The starting design was a nanobody modelled against peptidase S24 from Escherichia, with its CDR3 lying across a hydrophobic face of the target's strands and its CDR2 against neighbouring loops.

Target sequence: MKNSSITSCVQLVGEIPANTFAVVLESDSMSTSGGGVSIPNGSTVFVAPDRTAQPGNIVLALPKGTTTPVIRKLEIEGPDILLVPTNPRYPSIMLDDLSCILGVCFKIQQDI

Starting nanobody: EVQLVESGGGLVQAGGSLRLSCAASGFTLPIPLMDWYRQAPGKQRVVVASIRINGDATYSNSVKGRFTISRDNAKNTVYLQMNSLKPEDTAVYYCAATTILRTGRADIYWGQGTQVTVSS

This is the structural model for those sequences.
Amino acid sequence: MKNSSITSCVQLVGEIPANTFAVVLESDSMSTSGGGVSIPNGSTVFVAPDRTAQPGNIVLALPKGTTTPVIRKLEIEGPDILLVPTNPRYPSIMLDDLSCILGVCFKIQQDI
Amino acid sequence: EVQLVESGGGLVQAGGSLRLSCAASGFTLPIPLMDWYRQAPGKQRVVVASIRINGDATYSNSVKGRFTISRDNAKNTVYLQMNSLKPEDTAVYYCAATTILRTGRADIYWGQGTQVTVSS
């Protein structure tokens, strides 16, 4: 009888933010061939809902009046709060405030 | 089954206070975002306050400084303390909980609403 789950639990306990959940990104909105952050379509994205979002973080957000969450980079430019894709084909989204941010993305996992 | 049950509404004179509660049950995972919405007669439902699981709160301009949202994660309950109430605050107040499926879709759950009436 094997007890392989013990090894996985040890790695997860020390490094996982509280209340972490996972979503699959079904979009190329964060895909780029340039340098910097790229999250390929189909990636599993791990989200920490307990973290306060800071400029430069990748966040999961549900803009008011929408039903489909987005994964974007949070940018603050003067008074403006922006959700910025790394794929320039997609538009940036201007926010009034941070209430629509559901959590900070901190890890991705891809299947090969 | 997932349920949201609001309580604490009622009739109050202008300048008065009320505290709304919303108890969430049947959720097996933490709820990233809980909101209070209100709907005045003949108008669309609008958000008045939002609170994330870490306690970060945001308010609409019409209630900022008068209303305070809070949550008790152990009881899965969110509260709205409403002070300095005005007749314009008269509405049905709804609790909402937003969860995210692994597929990346949002599910928004709503309570039945509780009536708040502010008289002159």

However plausible they look, the structures and binding effects described here were all computed, not measured. Numbering runs sequentially along each chain rather than by an antibody scheme.

Binder Ile100 sat among target Phe21, Val23, Leu60, Pro69 and Leu102, with binder Ala106 against target Leu62 and Pro69. In CDR2, Arg52, Asn54 and Asp56 supplied hydrogen bonds, while Pro30 and Pro32 of CDR1 rested on target Asn19 and Phe21. This was the first template, meaning the best design so far, from which each new one was made and against which it was judged.

With Asp56His + Thr58His, the binder was predicted to rank below the template. Asp56 had hydrogen-bonded to target Thr52, and Thr58 had leaned on target Asp97 and Ser99. The variant could not be placed reliably, so crowding by the rings is only a guess.

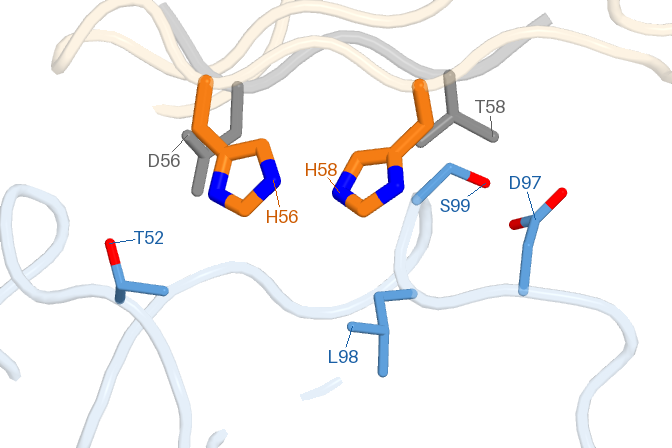
Asp56His + Thr58His near target Thr52, Asp97 and Ser99, with old side chains gray, new ones orange and target residues blue. Here and below, any dashes link polar atoms that lie close in one sampled model; the discussion ignores those that don't recur across predictions.

For Asn54Ser, the computed call was worse. The asparagine had hydrogen-bonded to target Thr52 and the Asp50 backbone. Serine may have been too short to do so in this setting, though no trustworthy pose emerged to show it.

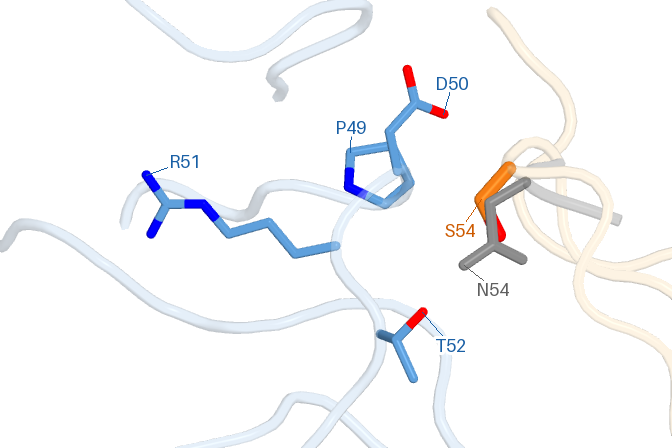
Asn54Ser beside target Pro49, Asp50, Arg51 and Thr52.

Arg52Lys was expected to strengthen the complex, and it entered the template. Arginine had bonded to the target backbone at Pro49, Arg51 and Ile101. Lysine kept Ile101, reached the Leu98 backbone and lay against Ser99, so its compact charged tip perhaps suited that loop. Elsewhere, binder Ala106 gained a main-chain hydrogen bond with target Thr67, while binder Thr98 left target Leu102.

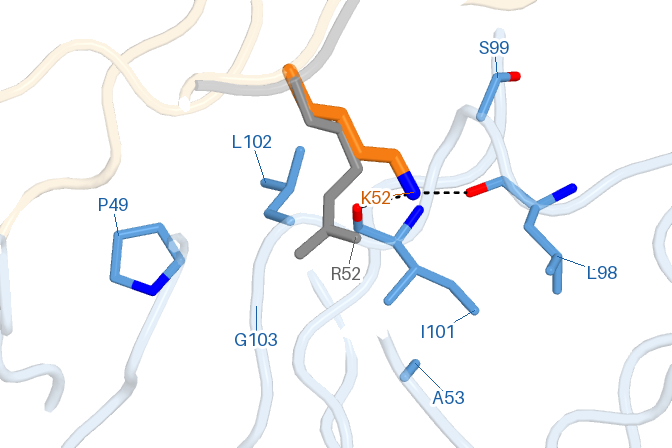
Arg52Lys among target Pro49, Leu98, Ser99 and Ile101.

The Ile53Leu + Leu101Tyr design was dropped, with poorer predicted binding. Leu53 kept target Asn19 and Pro49 but lost Asp50, and Tyr101, like the leucine before it, merely grazed the target. Binder Ala106 also lost its bond to target Thr67.

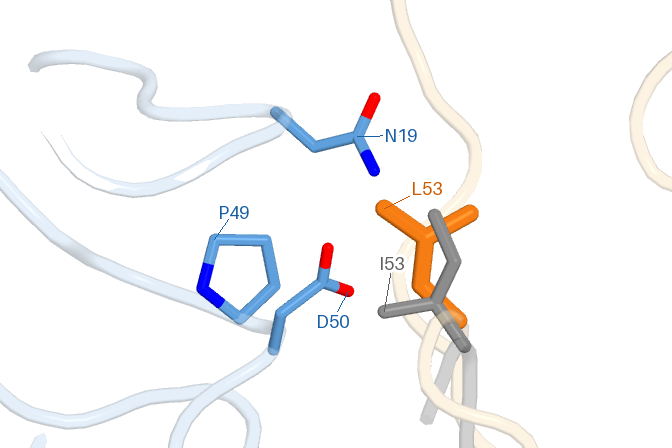
Ile53Leu with target Asn19, Pro49 and Asp50.

With Ile53Asn, the binder likely ranked below the template. A hydrogen bond to target Asp50 replaced packing against Asn19, Pro49 and Asp50, which suggests that nonpolar bulk was worth more here than a polar link.

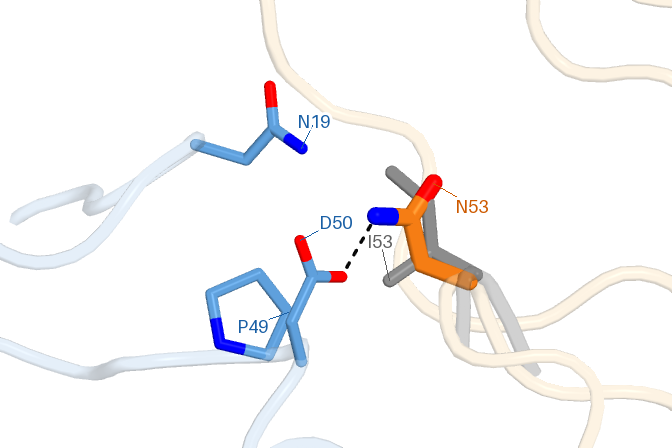
Ile53Asn with target Asn19, Pro49 and Asp50.

For Lys52Arg + Leu101Tyr, the prediction came out worse. Arginine returned to its original backbone partners, binder Ala106 lost its bond to target Thr67, and the tyrosine only brushed target Val23. This looked largely like an undoing of the earlier gain.

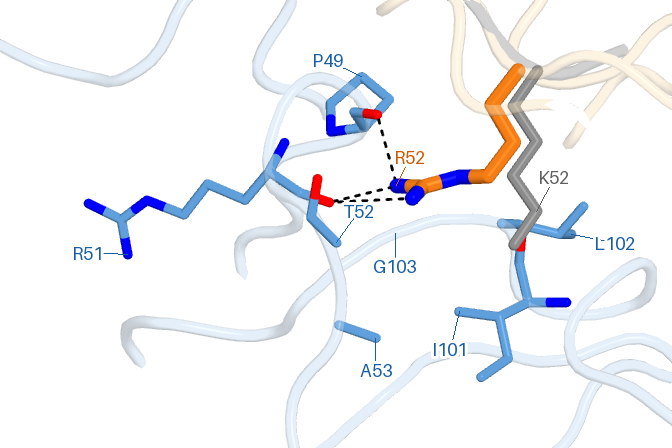
Lys52Arg among target Pro49, Arg51 and Ile101.

Pro32Phe + Thr98Val + Arg102Leu was expected to weaken the complex greatly. Pro32 had rested on target Phe21, Thr98 had skimmed target Leu62, and Arg102 had paired its main chain with target Val24. Without a dependable pose for the variant, the damage could not be assigned to any one change.

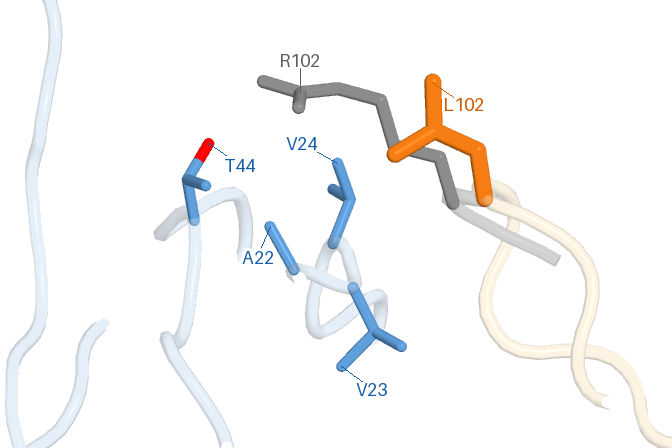
Arg102Leu near target Ala22, Val23, Val24 and Thr44.

The Pro30Ser + Ile100Trp + Ala106Trp design was discarded, its modelled binding far worse. Pro30 had touched target Asn19, while Ile100 and Ala106 both lay on the hydrophobic face around target Pro69. Tryptophans may have overfilled that space, but the changes came together and the placement was uncertain.

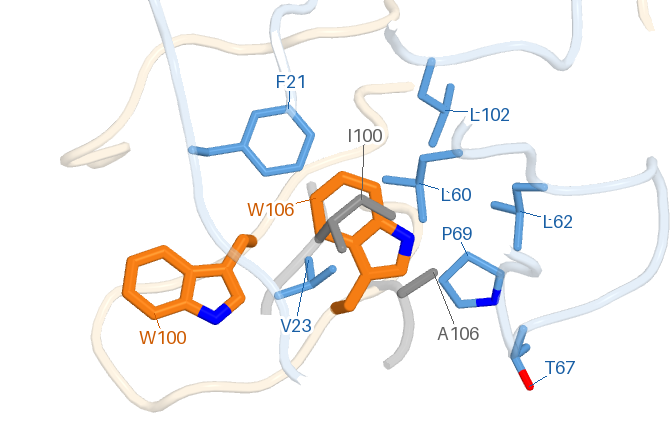
Ile100Trp + Ala106Trp, laid onto the earlier design's pose, with target Phe21, Val23, Leu60, Leu62 and Pro69.

With Ile53Leu alone, the binder was predicted to fall below the template. Contact with target Asp50 again disappeared, and binder Thr58 came away from target Asp97. In this pose, isoleucine's branching apparently fitted better.

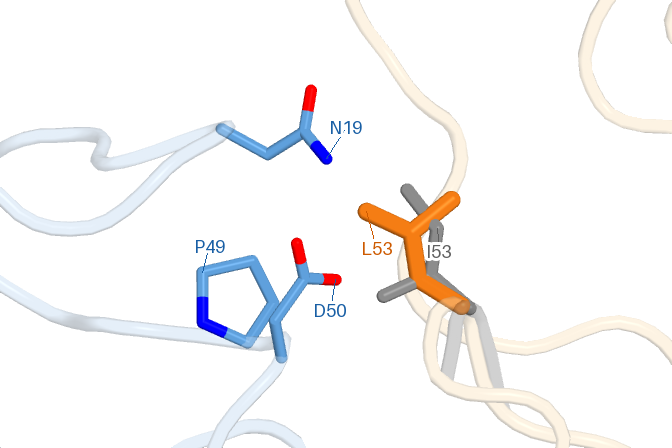
Ile53Leu beside target Asn19, Pro49 and Asp50.

For Asn54Ser, now alongside Lys52, the computed call was no real difference, and the template stood. Serine stayed against target Asp50 but gave up the asparagine's hydrogen bonds, which seemed dispensable in this background.

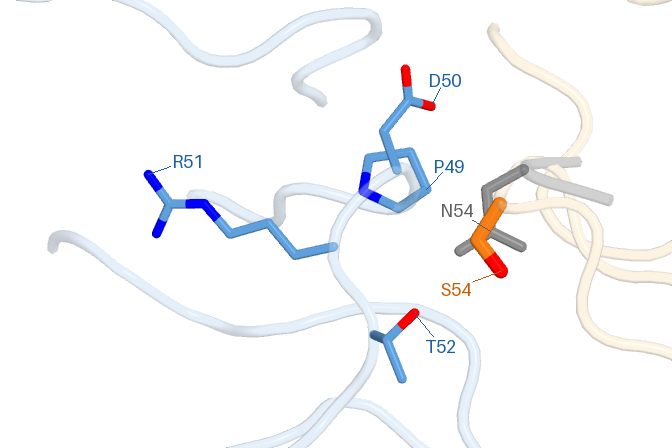
Asn54Ser near target Asp50 and Thr52.

Leu101Tyr + Gly104Ser was expected to strengthen the complex greatly, and this design became the template. Both positions had been marginal, but now the pose shifted, Tyr101 paired its main chain with target Val24, and Ser104 hydrogen-bonded to target Glu26. Binder Lys52 traded the backbone of target Leu98 for that of Ser99, and binder Asn54 bonded to the backbone of target Pro49. A hydroxyl suits a carboxylate, and Tyr101 had appeared only in poorer designs before, so serine is a tempting explanation, but it was never tried alone.

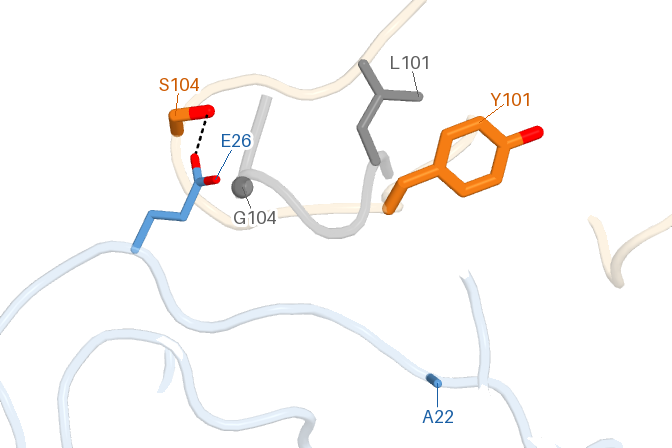
Leu101Tyr + Gly104Ser with target Ala22 and Glu26, the old binder laid onto the new pose.

The Asn54Ser design on this template brought neither predicted gain nor loss, and was not kept. Serine lost the bond to target Pro49 and scarcely reached Asp50, suggesting that little depended on this position here.

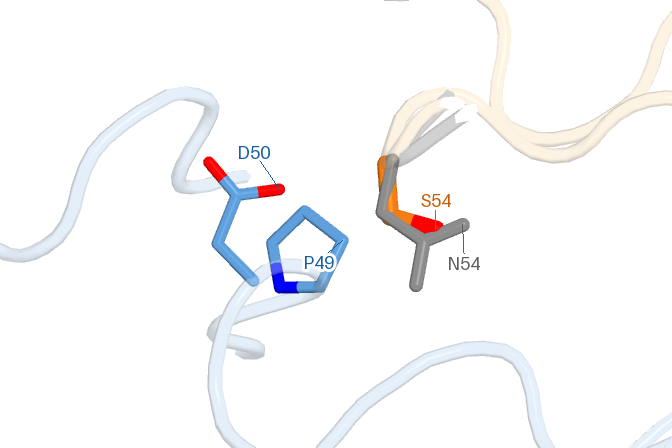
Asn54Ser beside target Pro49 and Asp50.

With Pro32Met + Lys52Trp, the binder likely ranked far below the template. Methionine kept target Phe21 and added Leu102, while tryptophan covered target Ser99, Cys100 and Leu102. However, lysine's backbone hydrogen bonds vanished, and binder Ile53 and Asn54 lost their hold on target Pro49. The extra packing apparently could not repay the loosening of CDR2.

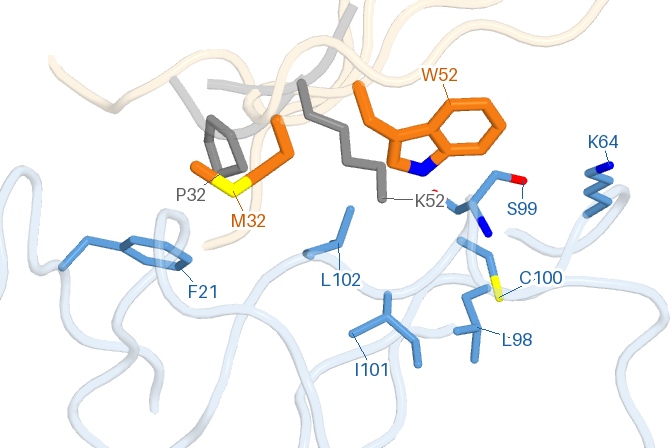
Pro32Met + Lys52Trp with target Phe21, Ser99, Cys100 and Leu102.

For Leu29Ser + Lys52Arg + Ile53Leu, the computed call was better, and all three passed into the template. Arg52 kept the bond to the target's Ser99 backbone, lost that to Ile101 and lay against Leu102. Leu53 added target Phe21, binder Ile100 picked up target Leu60, and position 29 had no lasting contact before or after. The CDR2 changes had each featured in poorer designs, so the shifted pose may have altered what fitted, though none of the three was isolated here.

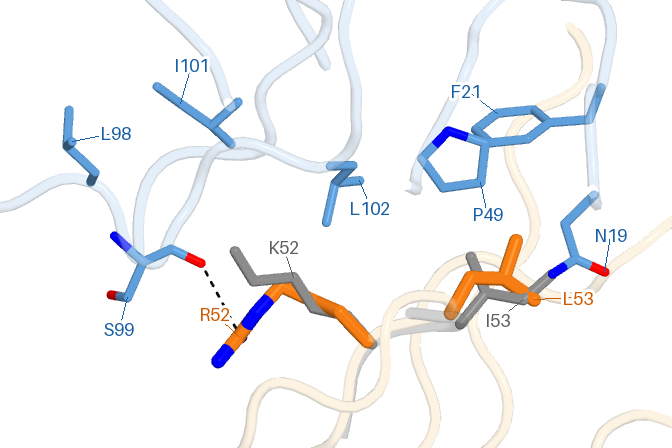
Lys52Arg + Ile53Leu with target Asn19, Phe21, Pro49, Ser99 and Leu102.

Ile100Leu was expected to weaken the complex. Leucine retained target Leu60 and Pro69 but exchanged Val23 for Leu102. Since the side chains are isomers, this patch seemed sensitive to shape as well as hydrophobicity.

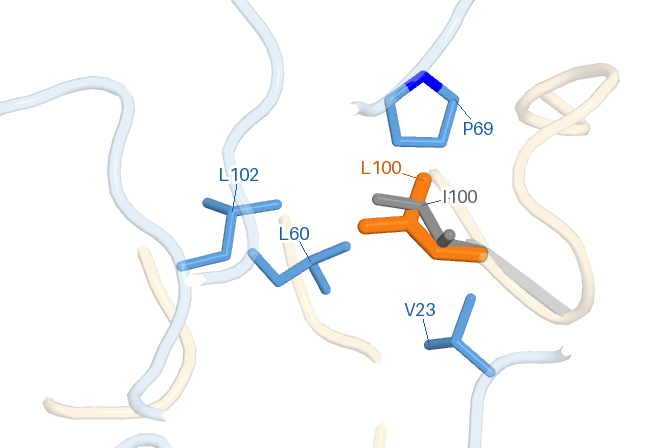
Ile100Leu among target Val23, Leu60, Pro69 and Leu102.

The Arg52Met + Arg102Ile design was dropped, with far poorer predicted binding. Arg52 had bonded to the target's Ser99 backbone, and Arg102 by now formed a salt bridge with target Glu26. Neither nonpolar side chain could supply those interactions, a plausible cause, although no reliable pose was found.

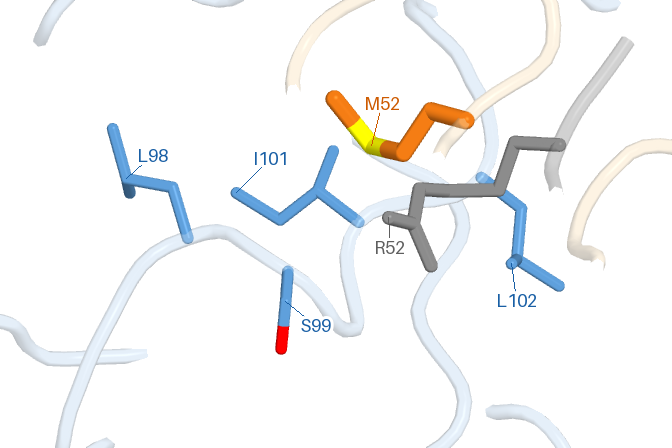
Arg52Met near target Leu98, Ser99, Ile101 and Leu102.

With Arg102Ser, the binder likely ranked alongside the template, which was retained. The salt bridge went, but serine sat against target Val24 and Glu26, and binder Thr103 gained contact with target Pro69. The charge therefore appeared optional.

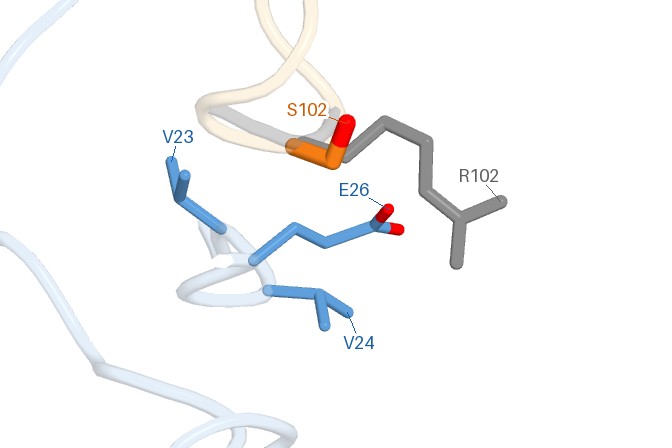
Arg102Ser beside target Val23, Val24 and Glu26.

For Thr58Val + Arg105Leu, the prediction was worse. Position 58 only grazed target Ser99 either way, and Leu105 settled against target Thr67, which arginine had hardly reached. The contacts did not explain the loss.

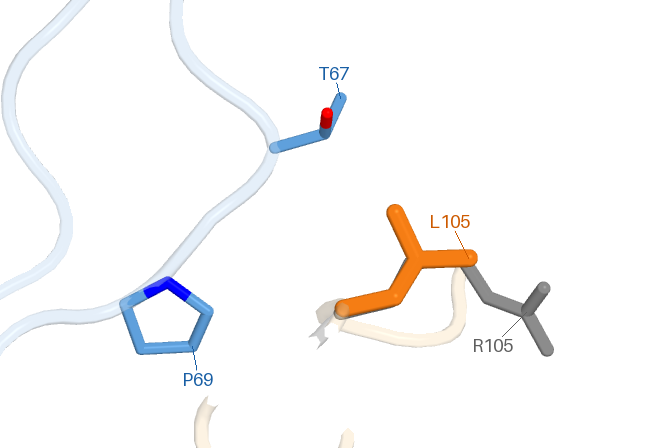
Arg105Leu with target Thr67 and Pro69.

Arg52Ser + Tyr101Phe + Ala106Thr was expected to weaken the complex severely. Phe101 preserved the main-chain pairing with target Val24, and Thr106 kept alanine's contacts while adding a bond to the target's Thr67 backbone. Ser52, however, lost target Ser99 and only brushed Leu102, and binder Ile100 left target Leu60. Shortening residue 52 seemed the likeliest cause, though it was not tested separately.

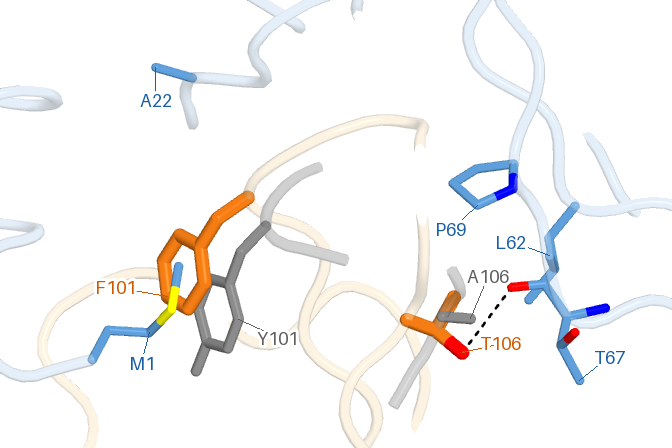
Tyr101Phe + Ala106Thr with target Ala22, Leu62, Thr67 and Pro69.

The best design overall carried Leu29Ser + Ile53Leu + Leu101Tyr + Gly104Ser, with position 52 back at arginine. It was predicted to bind far better than the start, and its interface was modelled with confidence.

Final nanobody: EVQLVESGGGLVQAGGSLRLSCAASGFTSPIPLMDWYRQAPGKQRVVVASIRLNGDATYSNSVKGRFTISRDNAKNTVYLQMNSLKPEDTAVYYCAATTIYRTSRADIYWGQGTQVTVSS

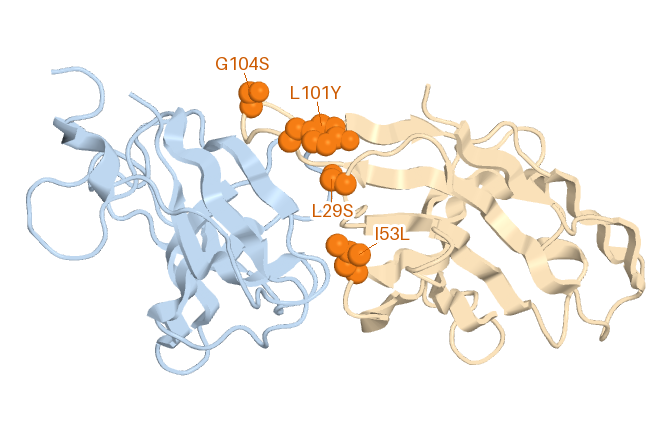
The whole final complex, with the target pale blue, the binder pale orange and side chains that differ from the start as orange spheres.

The predictions favored a CDR3 that combined fitted hydrophobic packing with main-chain pairing. Binder Ile100 covered target Val23, Leu60 and Pro69, while the small Ala106 lay on target Leu62 and Pro69 and bonded to Thr67. The backbones of binder residues 101 and 103 paired with target Val24, and Ser104, favored together with Tyr101, offered a hydroxyl to target Glu26. Binder position 102 accepted either arginine or serine.

In CDR2, the predictions favored a long, basic hydrogen-bond donor at 52, reaching the target backbone around Ser99, and an aliphatic residue at 53 against target Asn19 and Pro49. The best choice within each class seemed to depend on the pose, and the CDR1 prolines completed the interface on target Asn19 and Phe21. The changes to avoid were asparagine at binder position 53, leucine at 100 and, on the weaker evidence of combined changes, histidines at 56 and 58, an uncharged residue at 52, or much bulkier side chains at 32, 100 and 106.